# Tutorial: Reading a Minibinder Interface Edit by Edit

The target is a nuclear transport factor 2 family protein from Bacteroidota.

Target sequence: MPMEEQLNRIIERTQIADLLTRYFAAVDDKCIDMYIIKATFTSEAKIIRPDGSEMVGQENILDGHTKSFARFKATHHVITNFIVDIDNNTATLRSNIIANHIWAENENDPSLNNKYFLADGVFSAKAIKVDGQWRISELSNNVVWRTGDGMKEMLNFFKQK

Starting design, a minibinder: SKITEEEFDEEFERMMEELERLMQVWQRHNKRMSPEELEALLRAIREQEEAIIEFLEKHLGGPYEGFEDYVLDVF

Predicted starting complex, target first:
């Protein structure tokens, strides 16, 4: 196998892994916008929720993730242990995720203050190369473990709305 | 109808734990299920989500918008 071809495969693996790391950096920086969505996802990309439902399309992903992450005053995603398998212009990506979430303050019920939860999971993704650029066409998170303050505190956050 | 806060919390936690169990089954096994098994599992998940929403609406008033976003934040 030519050296140039081997180097290109290494570069492409890095480009594919960067799709997730850059996106969740934008999540943590609270700057999800259509620019990062288009740089990350294909036009008809789907995110498969843990309940098997799908969020499809760039605008729906933007709206859904913006709404979901607005519940937290801070998030911190650690994405690592990438396994990338490339077949021509398609790829699969697996990675571990560890994510901590700090609840937004609830002025009507300050019991949410200083509350957090930690979630551990495995991302599974498919990517395709479109016009020379890798983009995620499918993303799911298989939750492994979740601990911390959760469901009751989420209900109090809902009541504020 | 009046239930105590403790009774509400216990039942809500039980319902959410069952939903999480069903979602884990789907996440781990969906690619290896027959179409009939998959249909039954997805129906069970939807019924559990509906039961949780009905429980919330009954005891806290409703409607509850954004349940899908609530579930998404398992990561």
């Amino acid at each position: 196998m030519p050296m140039e071809e081997q180097l290109n495969r290494i570069i492409e693996r890095t480009q594919i892994a960067d799709l997730l790391t850059r996106y969740f950096a934008a999540v943590d920086d609270k700057c999800i916008d259509m620019y990062i969505i288009k740089a990350t996802f294909t036009s008809e990309a789907k995110i498969i929720r843990p309940d098997g439902s799908e969020m499809v399309g760039q605008e729906n992903i933007l709206d859904g993730h913006t709404k979901s992450f607005a519940r937290f005053k801070a998030t911190h995603h650690v994405i690592t242990n990438f396994i990338v398998d490339i077949d021509n212009n398609t790829a699969t990506l697996r990675s571990n995720i560890i994510a901590n979430h700090i609840w937004a303050e609830n002025e009507n019920d300050p019991s949410l203050n200083n509350k957090y939860f930690l979630a551990d999971g495995v991302f599974s993704a498919k990517a395709i190369k479109v016009d020379g650029q890798w983009r995620i066409s499918e993303l799911s998170n298989n939750v492994v473990w979740r601990t911390g303050d959760g469901m009751k505190e989420m209900l109090n956050f809902f009541k504020q709305k | 109808s009046k239930i105590t806060e403790e009774e509400f919390d216990e039942e809500f936690e039980r319902m959410m734990e069952e939903l999480e169990r069903l979602m884990q089954v789907w996440q781990r096994h969906n690619k290896r299920m027959s179409p009939e098994e998959l249909e039954a599992l997805l129906r069970a998940i939807r019924e559990q989500e509906e039961a949780i929403i009905e429980f919330l609406e009954k005891h806290l008033g409703g409607p509850y918008e954004g349940f899908e976003d609530y579930v998404l934040d398992v990561f």

All the structures and binding outcomes below are computed predictions; none has been measured in a laboratory.

## Helix 1 and its partners

Q: Should I expect p.Phe12Leu/p.Tyr64Phe to leave the starting design's binding to the target intact, or change it?

A: Change it, for the better, by prediction, so this design becomes the current lead. On helix 1, Phe12 lies against the target's Met151 and Leu155, while Leu12 keeps only Met151. In the loop before helix 3, residue 64 stays on the target's Phe158 without its hydroxyl. Both new side chains are greasy, which probably suits this greasy patch, but the edits arrive together and neither earns sole credit.

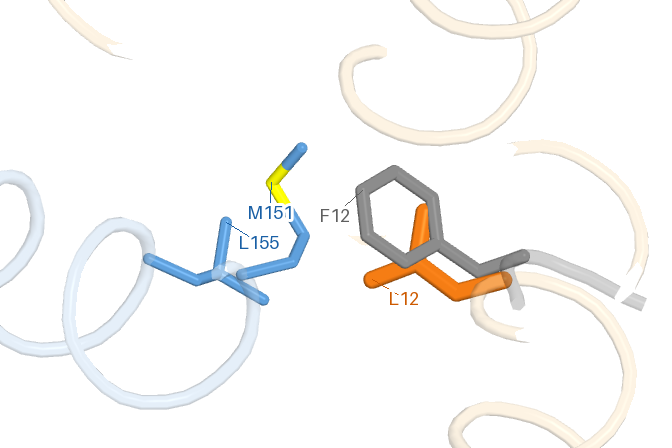
Close-up of p.Phe12Leu near the target's Met151 and Leu155, with the old side chain gray, the new one orange and target residues blue. Here and below, any dashes link polar atoms that lie close in one sampled model; a bond that most other predictions lack is treated as absent in the text.

Q: What's the verdict on p.Arg46Lys/p.Tyr70Phe?

A: Unfavourable, with weaker binding predicted; the current lead stays. On helix 2, Arg46 forms a salt bridge with the target's Asp51 and hydrogen-bonds to its backbone, whereas Lys46 only grazes it. On helix 3, Phe70 loses a backbone hydrogen bond to the target's Arg71 and contact with Phe157, though it gains Trp103 and Phe117. Lysine keeps the charge but perhaps not arginine's grip. The two edits can't be separated.

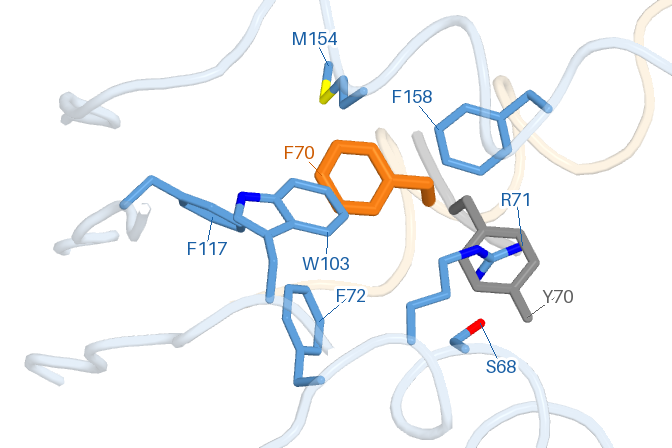
Close-up of p.Tyr70Phe near the target's Arg71, Trp103, Met154 and Phe158.

Q: Would you be so kind as to tell me whether the p.Trp26Tyr variant of this binder binds the target more tightly or more loosely than the current lead does?

A: Neither; it is predicted to bind about as well, and the lead is unchanged. Trp26, on helix 1, covers the target's Ile48, Pro50 and Gly52. Tyr26 rests on Asp51 and Gly52 instead. Both side chains are aromatic, which may be why the swap is tolerated.

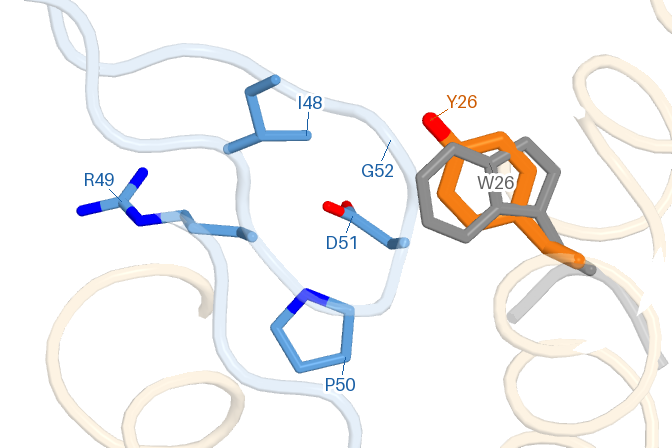
Close-up of p.Trp26Tyr near the target's Ile48, Pro50, Asp51 and Gly52.

Q: p.Asn30Ala: keep or toss, binding-wise?

A: Toss; predicted binding worsens. Residue 30, on helix 1, has no steady contact with the target either as Asn or as Ala. The only change is at a distance, where the binder's Phe75 trades the target's Phe69 for Asn141. The contacts don't explain this result.

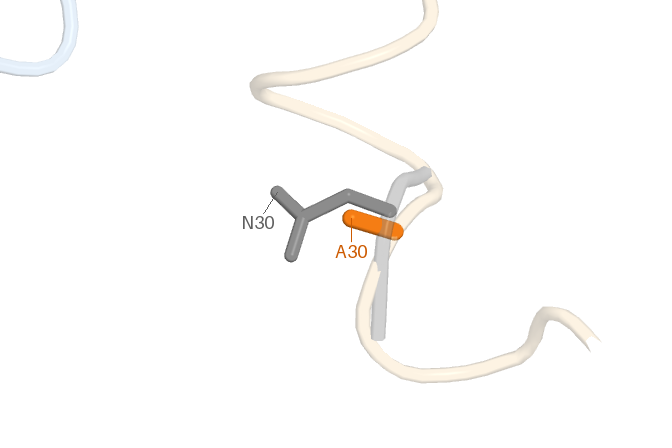
Close-up of p.Asn30Ala, with no target residue close enough to be drawn.

## Helix 3 and helix 2

Q: I hope you don't mind my asking, but does p.Val71Gly/p.Leu72Val reduce how well the binder holds onto the target?

A: Yes, the predicted hold is greatly reduced. Both positions are on helix 3. Val71 touches the target's Met151 and Met154, and Gly71 touches nothing steadily. Leu72 rests on Arg49 and Asp51, but Val72 merely grazes Arg49, Pro50 and Arg146. The whole binder also shifts in the model, and its Phe75 leaves the target's Phe24. Lost side-chain bulk is a likely cause, though the pair can't be split.

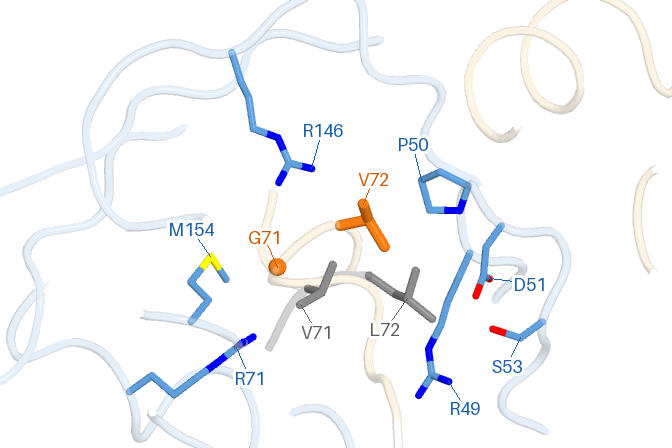
Close-up of p.Val71Gly/p.Leu72Val near the target's Arg49, Pro50, Asp51 and Met154.

Q: Should I expect p.Arg46Lys/p.Leu72Lys to leave binding to the target intact, or change it?

A: Change it, for the worse, the model says. Lys46 has no steady contact with the target's Asp51, so Arg46's salt bridge and hydrogen bond are gone. Leu72 touches both Arg49 and Asp51; Lys72 keeps only Arg49, and both of those residues are positively charged. That repulsion may hurt, but so may the edit at 46, and this design doesn't tell them apart.

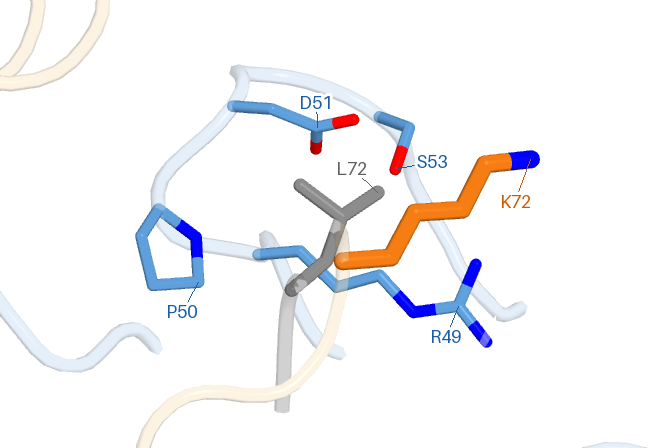
Close-up of p.Leu72Lys near the target's Arg49, Pro50 and Asp51.

Q: What's the verdict on p.Leu56Glu?

A: Unfavourable: binding is predicted to weaken. This edit stands alone, so the result belongs to it. Leu56, on helix 2, sits against the target's Leu155. Glu56 gives that up for a glancing touch on Lys152, the binder shifts, and the backbone of its Asp73 loses a hydrogen bond to the target's Arg71. A charged side chain is probably a poor match for a greasy leucine.

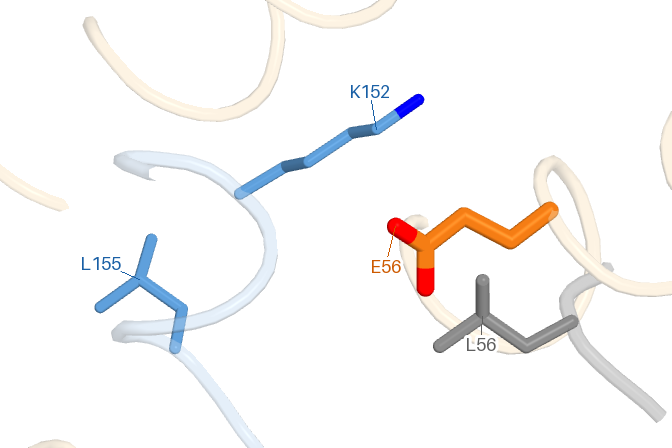
Close-up of p.Leu56Glu near the target's Lys152 and Leu155.

Q: Would you be so kind as to tell me whether the p.Glu5Leu/p.Gln27Val variant binds the target more tightly or more loosely than the current lead does?

A: Far more loosely, according to the prediction. Both positions are on helix 1. Glu5 has no steady contact in the lead, while Gln27 touches the target's Pro50 and Asn142 and its side chain hydrogen-bonds to the backbone of Val143. The edited binder can't be placed reliably, so its new contacts can't be read. Valine cannot make that side-chain hydrogen bond, which may contribute, but Leu5 could matter too.

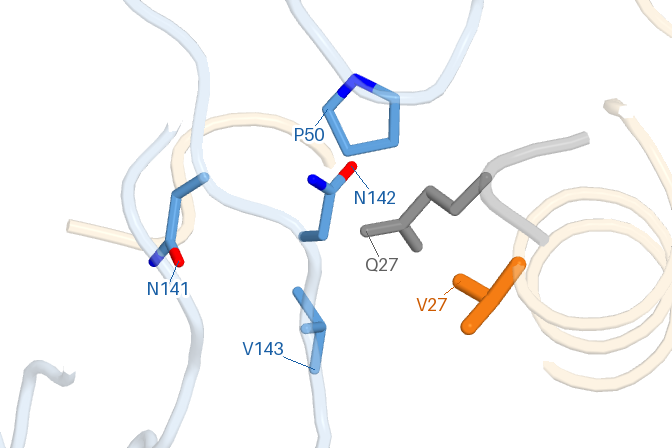
Close-up of p.Gln27Val near the target's Pro50, Asn142 and Val143.

## The loop at 64, helix 3 and the C-terminal end

Q: p.Phe64Trp/p.Glu68Met: keep or toss, binding-wise?

A: Keep; predicted binding improves, and this design becomes the current lead. In the loop before helix 3, Phe64 touches only the target's Phe158, while Trp64 also reaches Leu155 and Lys159. On helix 3, Glu68 rests on Arg49, and Met68 has no steady contact. The binder's Phe67 also gains Phe158. Tryptophan's larger aromatic surface may help, but the edits are not tested apart.

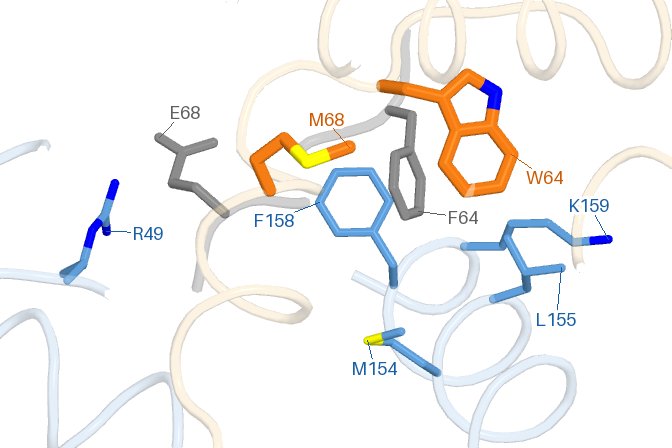
Close-up of p.Phe64Trp/p.Glu68Met near the target's Arg49, Leu155, Phe158 and Lys159.

Q: I hope you don't mind my asking, but does p.Trp26Thr/p.Asp69Tyr reduce how well the binder holds onto the target?

A: Yes, and by a large margin in the model. Trp26 covers the target's Ile48, Pro50 and Gly52; Thr26 touches nothing steadily. On helix 3, Asp69 forms a salt bridge with Arg49, which Tyr69 replaces with plain contact. Threonine is probably too small to stand in for an aromatic ring at 26, but the lost salt bridge may share the blame.

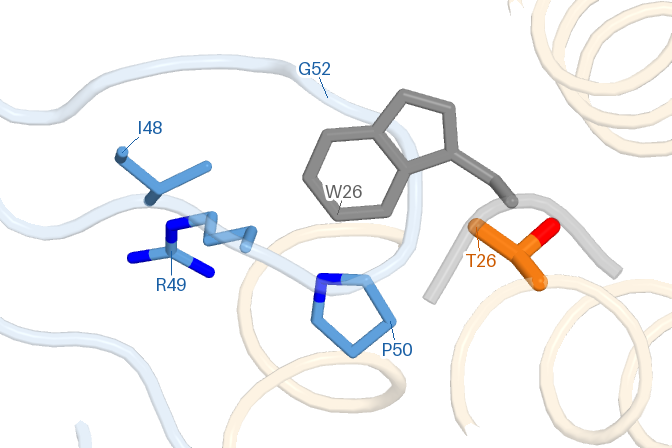
Close-up of p.Trp26Thr near the target's Ile48, Arg49, Pro50 and Gly52.

Q: Should I expect p.Met23Arg/p.Phe75Val to leave binding to the target intact, or change it?

A: Change it, much for the worse, by prediction. In the lead, Met23 on helix 1 touches the target's Pro50 and Asp51. Phe75, the binder's last residue, sits against Phe24, His65 and Phe69, and its backbone hydrogen-bonds to His77 and His101. No reliable placement emerges after the edits. Valine is smaller and has no ring, so it may fill the aromatic site poorly, but Arg23 can't be ruled out.

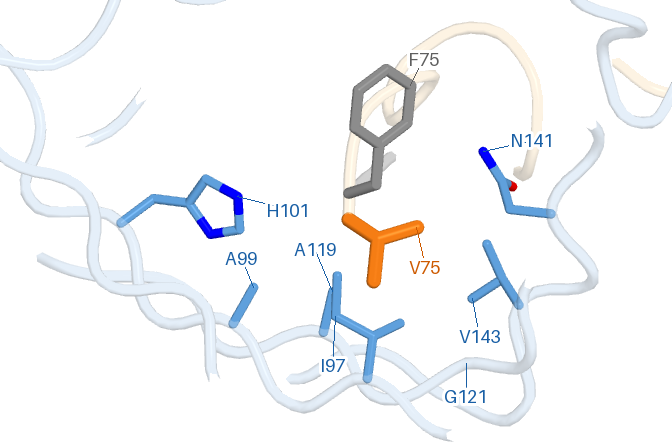
Close-up of p.Phe75Val near the target's His101, Asn141 and Val143.

Q: What's the verdict on p.Tyr70Asn/p.Asp73Tyr?

A: Unfavourable, with weaker binding expected. Asn70 keeps Tyr70's contacts with the target's Arg71 and Met154, and the backbone hydrogen bond to Arg71, but loses Phe157 and Phe158. In the loop after helix 3, Asp73 hydrogen-bonds to Ser68 through its side chain; Tyr73 does so through its backbone and also touches Met55 and His65. Asparagine has no ring to cover the two phenylalanines, a plausible reason, though the edits are tested only as a pair.

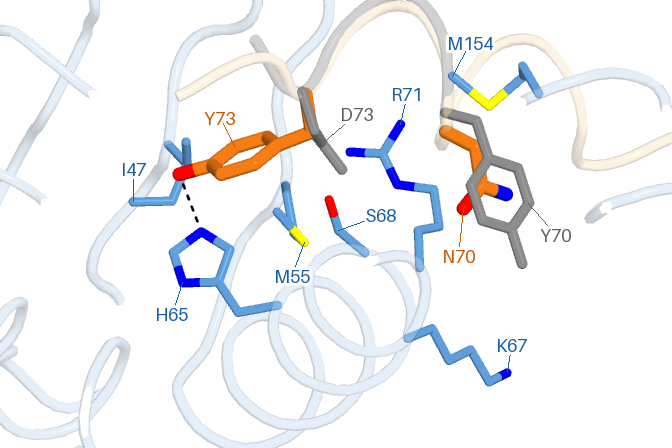
Close-up of p.Tyr70Asn/p.Asp73Tyr near the target's Met55, His65, Ser68, Arg71 and Met154.

Q: Would you be so kind as to tell me whether the p.Pro63Leu/p.Phe67Thr variant binds the target more tightly or more loosely than the current lead does?

A: Much more loosely, the prediction says. In the loop, Pro63 grazes the target's Phe158, and Leu63 leans on Lys161 instead. On helix 3, Phe67 covers Met154, Leu155 and Phe158, while Thr67 only skims Leu155. The binder shifts, and its Trp64 loses Leu155. Threonine is probably too small and too polar for this greasy site, though Leu63 may contribute.

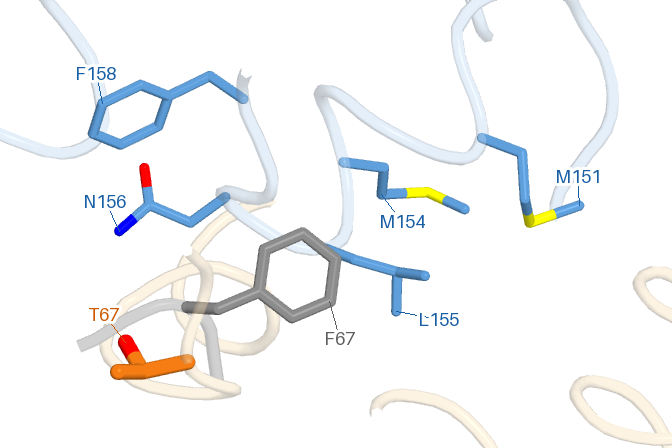
Close-up of p.Phe67Thr near the target's Met154, Leu155 and Phe158.

Q: p.Glu49Met/p.Phe67Trp: keep or toss, binding-wise?

A: Toss; predicted binding worsens greatly. Glu49, on helix 2, rests on the target's Asp51 despite their shared negative charge, and Phe67 has the greasy contacts just described. The edited binder has no dependable placement, so its contacts offer no explanation. Tryptophan may simply be too big at 67, but Met49 is an equally open suspect.

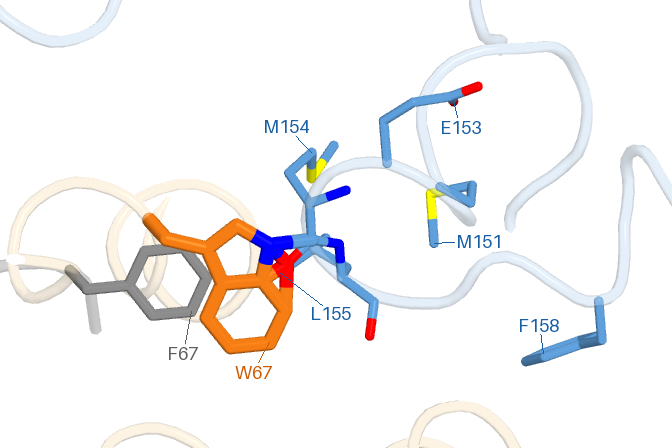
Close-up of p.Phe67Trp near the target's Met151, Met154, Leu155 and Phe158.

## Helix 2 and the loop after it

Q: I hope you don't mind my asking, but does p.Glu49Gln/p.Glu65Lys reduce how well the binder holds onto the target?

A: Yes, the hold is predicted to weaken. Gln49 removes the like charge and hydrogen-bonds to the target's Asp51, which looks favourable on its own. Residue 65, in the loop, only grazes Phe158 before and after. Farther away, the side chain of Asp73 loses Ser68, and Val74's backbone hydrogen bond moves from Asn141 to Arg146. The contacts at the edited positions don't explain the loss.

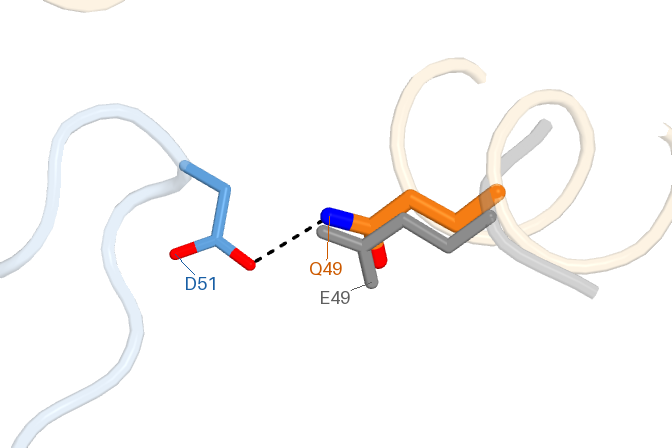
Close-up of p.Glu49Gln near the target's Asp51.

Q: Should I expect p.Lys58Glu to leave binding to the target intact, or change it?

A: Change it, for the better, the model predicts, and this design becomes the current lead. The edit is alone, yet residue 58 on helix 2 has no steady contact as Lys or as Glu. Elsewhere the binder's Tyr70 gains the target's Ser68, and Val74 gains Pro50 and Asn141, while Gln27 loses its hydrogen bond to Val143. These mixed changes don't clearly explain the gain.

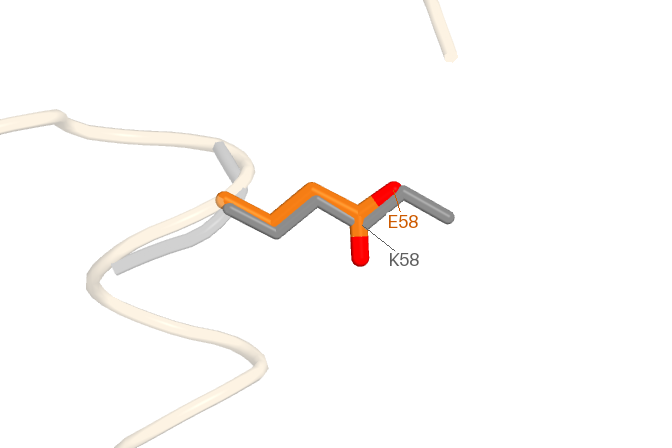
Close-up of p.Lys58Glu, with no target residue close enough to be drawn.

Q: What's the verdict on p.Arg46Glu/p.Glu49Trp?

A: Unfavourable, with far weaker binding predicted. Arg46's salt bridge and hydrogen bond to the target's Asp51 disappear, and Glu46 has no steady contact. Trp49 does hydrogen-bond to Asp51, but the binder's Ile45 leaves that residue and Tyr70 loses Ser68 and Lys161. A negative charge at 46 probably suits a negative aspartate badly, though Trp49 may also do harm.

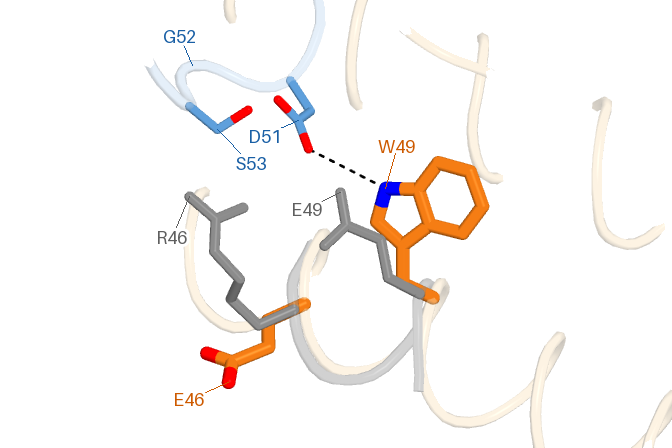
Close-up of p.Arg46Glu/p.Glu49Trp near the target's Asp51, Gly52 and Ser53.

Q: Would you be so kind as to tell me whether the p.Glu65Ile/p.Gly66Leu variant binds the target more tightly or more loosely than the current lead does?

A: More loosely, by prediction. Both residues are in the loop before helix 3, where Glu65 and Gly66 each graze the target's Phe158. Ile65 loses that touch, while Leu66 settles firmly on it. Tyr70 gives up Lys161. The extra greasy contact doesn't bring a gain, and the contacts don't fully explain why.

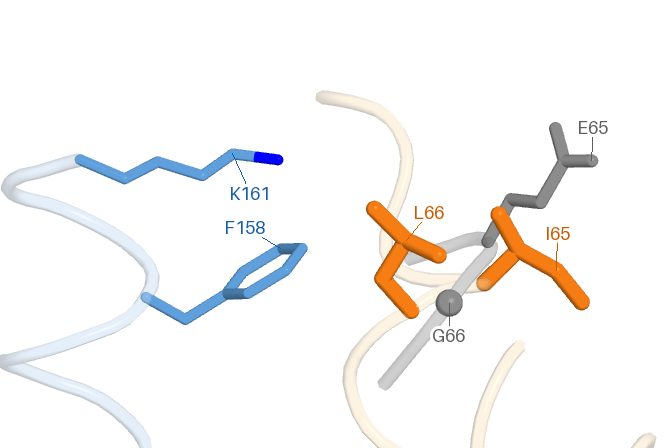
Close-up of p.Glu65Ile/p.Gly66Leu near the target's Phe158 and Lys161.

## The finished interface

The best design overall is the lead set by p.Lys58Glu. It also carries Leu12, Trp64 and Met68, and it is predicted to bind far better than the starting design.

Final design: SKITEEEFDEELERMMEELERLMQVWQRHNKRMSPEELEALLRAIREQEEAIIEFLEEHLGGPWEGFMDYVLDVF

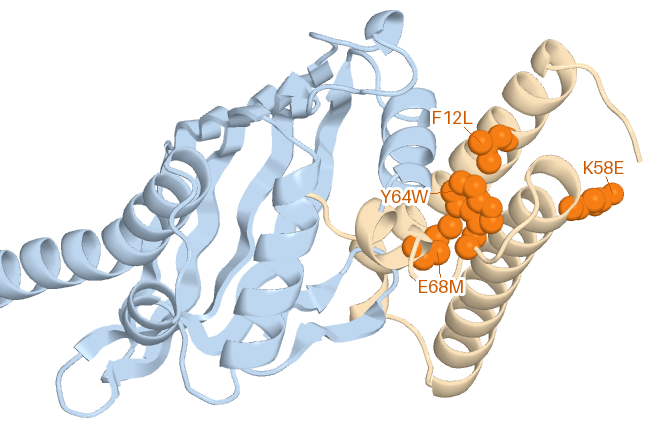
The whole final complex, with the target pale blue, the binder pale orange and the side chains that differ from the start shown as orange spheres.

## What this target wants from a binder

The predictions favor a greasy, partly aromatic surface against the target's Met151, Met154, Leu155 and Phe158. Leu12, Leu56, Trp64, Phe67 and Tyr70 supply it. A charge at 56 is predicted to hurt on its own evidence. Small or polar replacements at 67 and 70 appear only in losing pairs, as does the larger Trp67, so those lessons are likely rather than proven.

Around the target's Arg49 to Gly52, the predictions favor an aromatic at 26, where Trp and Tyr do about equally well, and a greasy Leu72. Arg46 pairs with Asp51, and every design that replaces it with Lys or Glu falls behind, always alongside another edit. Asp69 offers Arg49 a matching charge. Glu49 looks awkward beside Asp51, yet none of its replacements comes in a winning design.

At the C-terminal end, keeping Phe75 among the target's aromatic residues seems wise, with the same caution about paired edits. Gln27's hydrogen bond looks useful but not essential, since the final design lacks it.

Finally, avoid assuming that residues without contacts are free to change. Asn30 and residue 58 both shift the prediction without touching the target.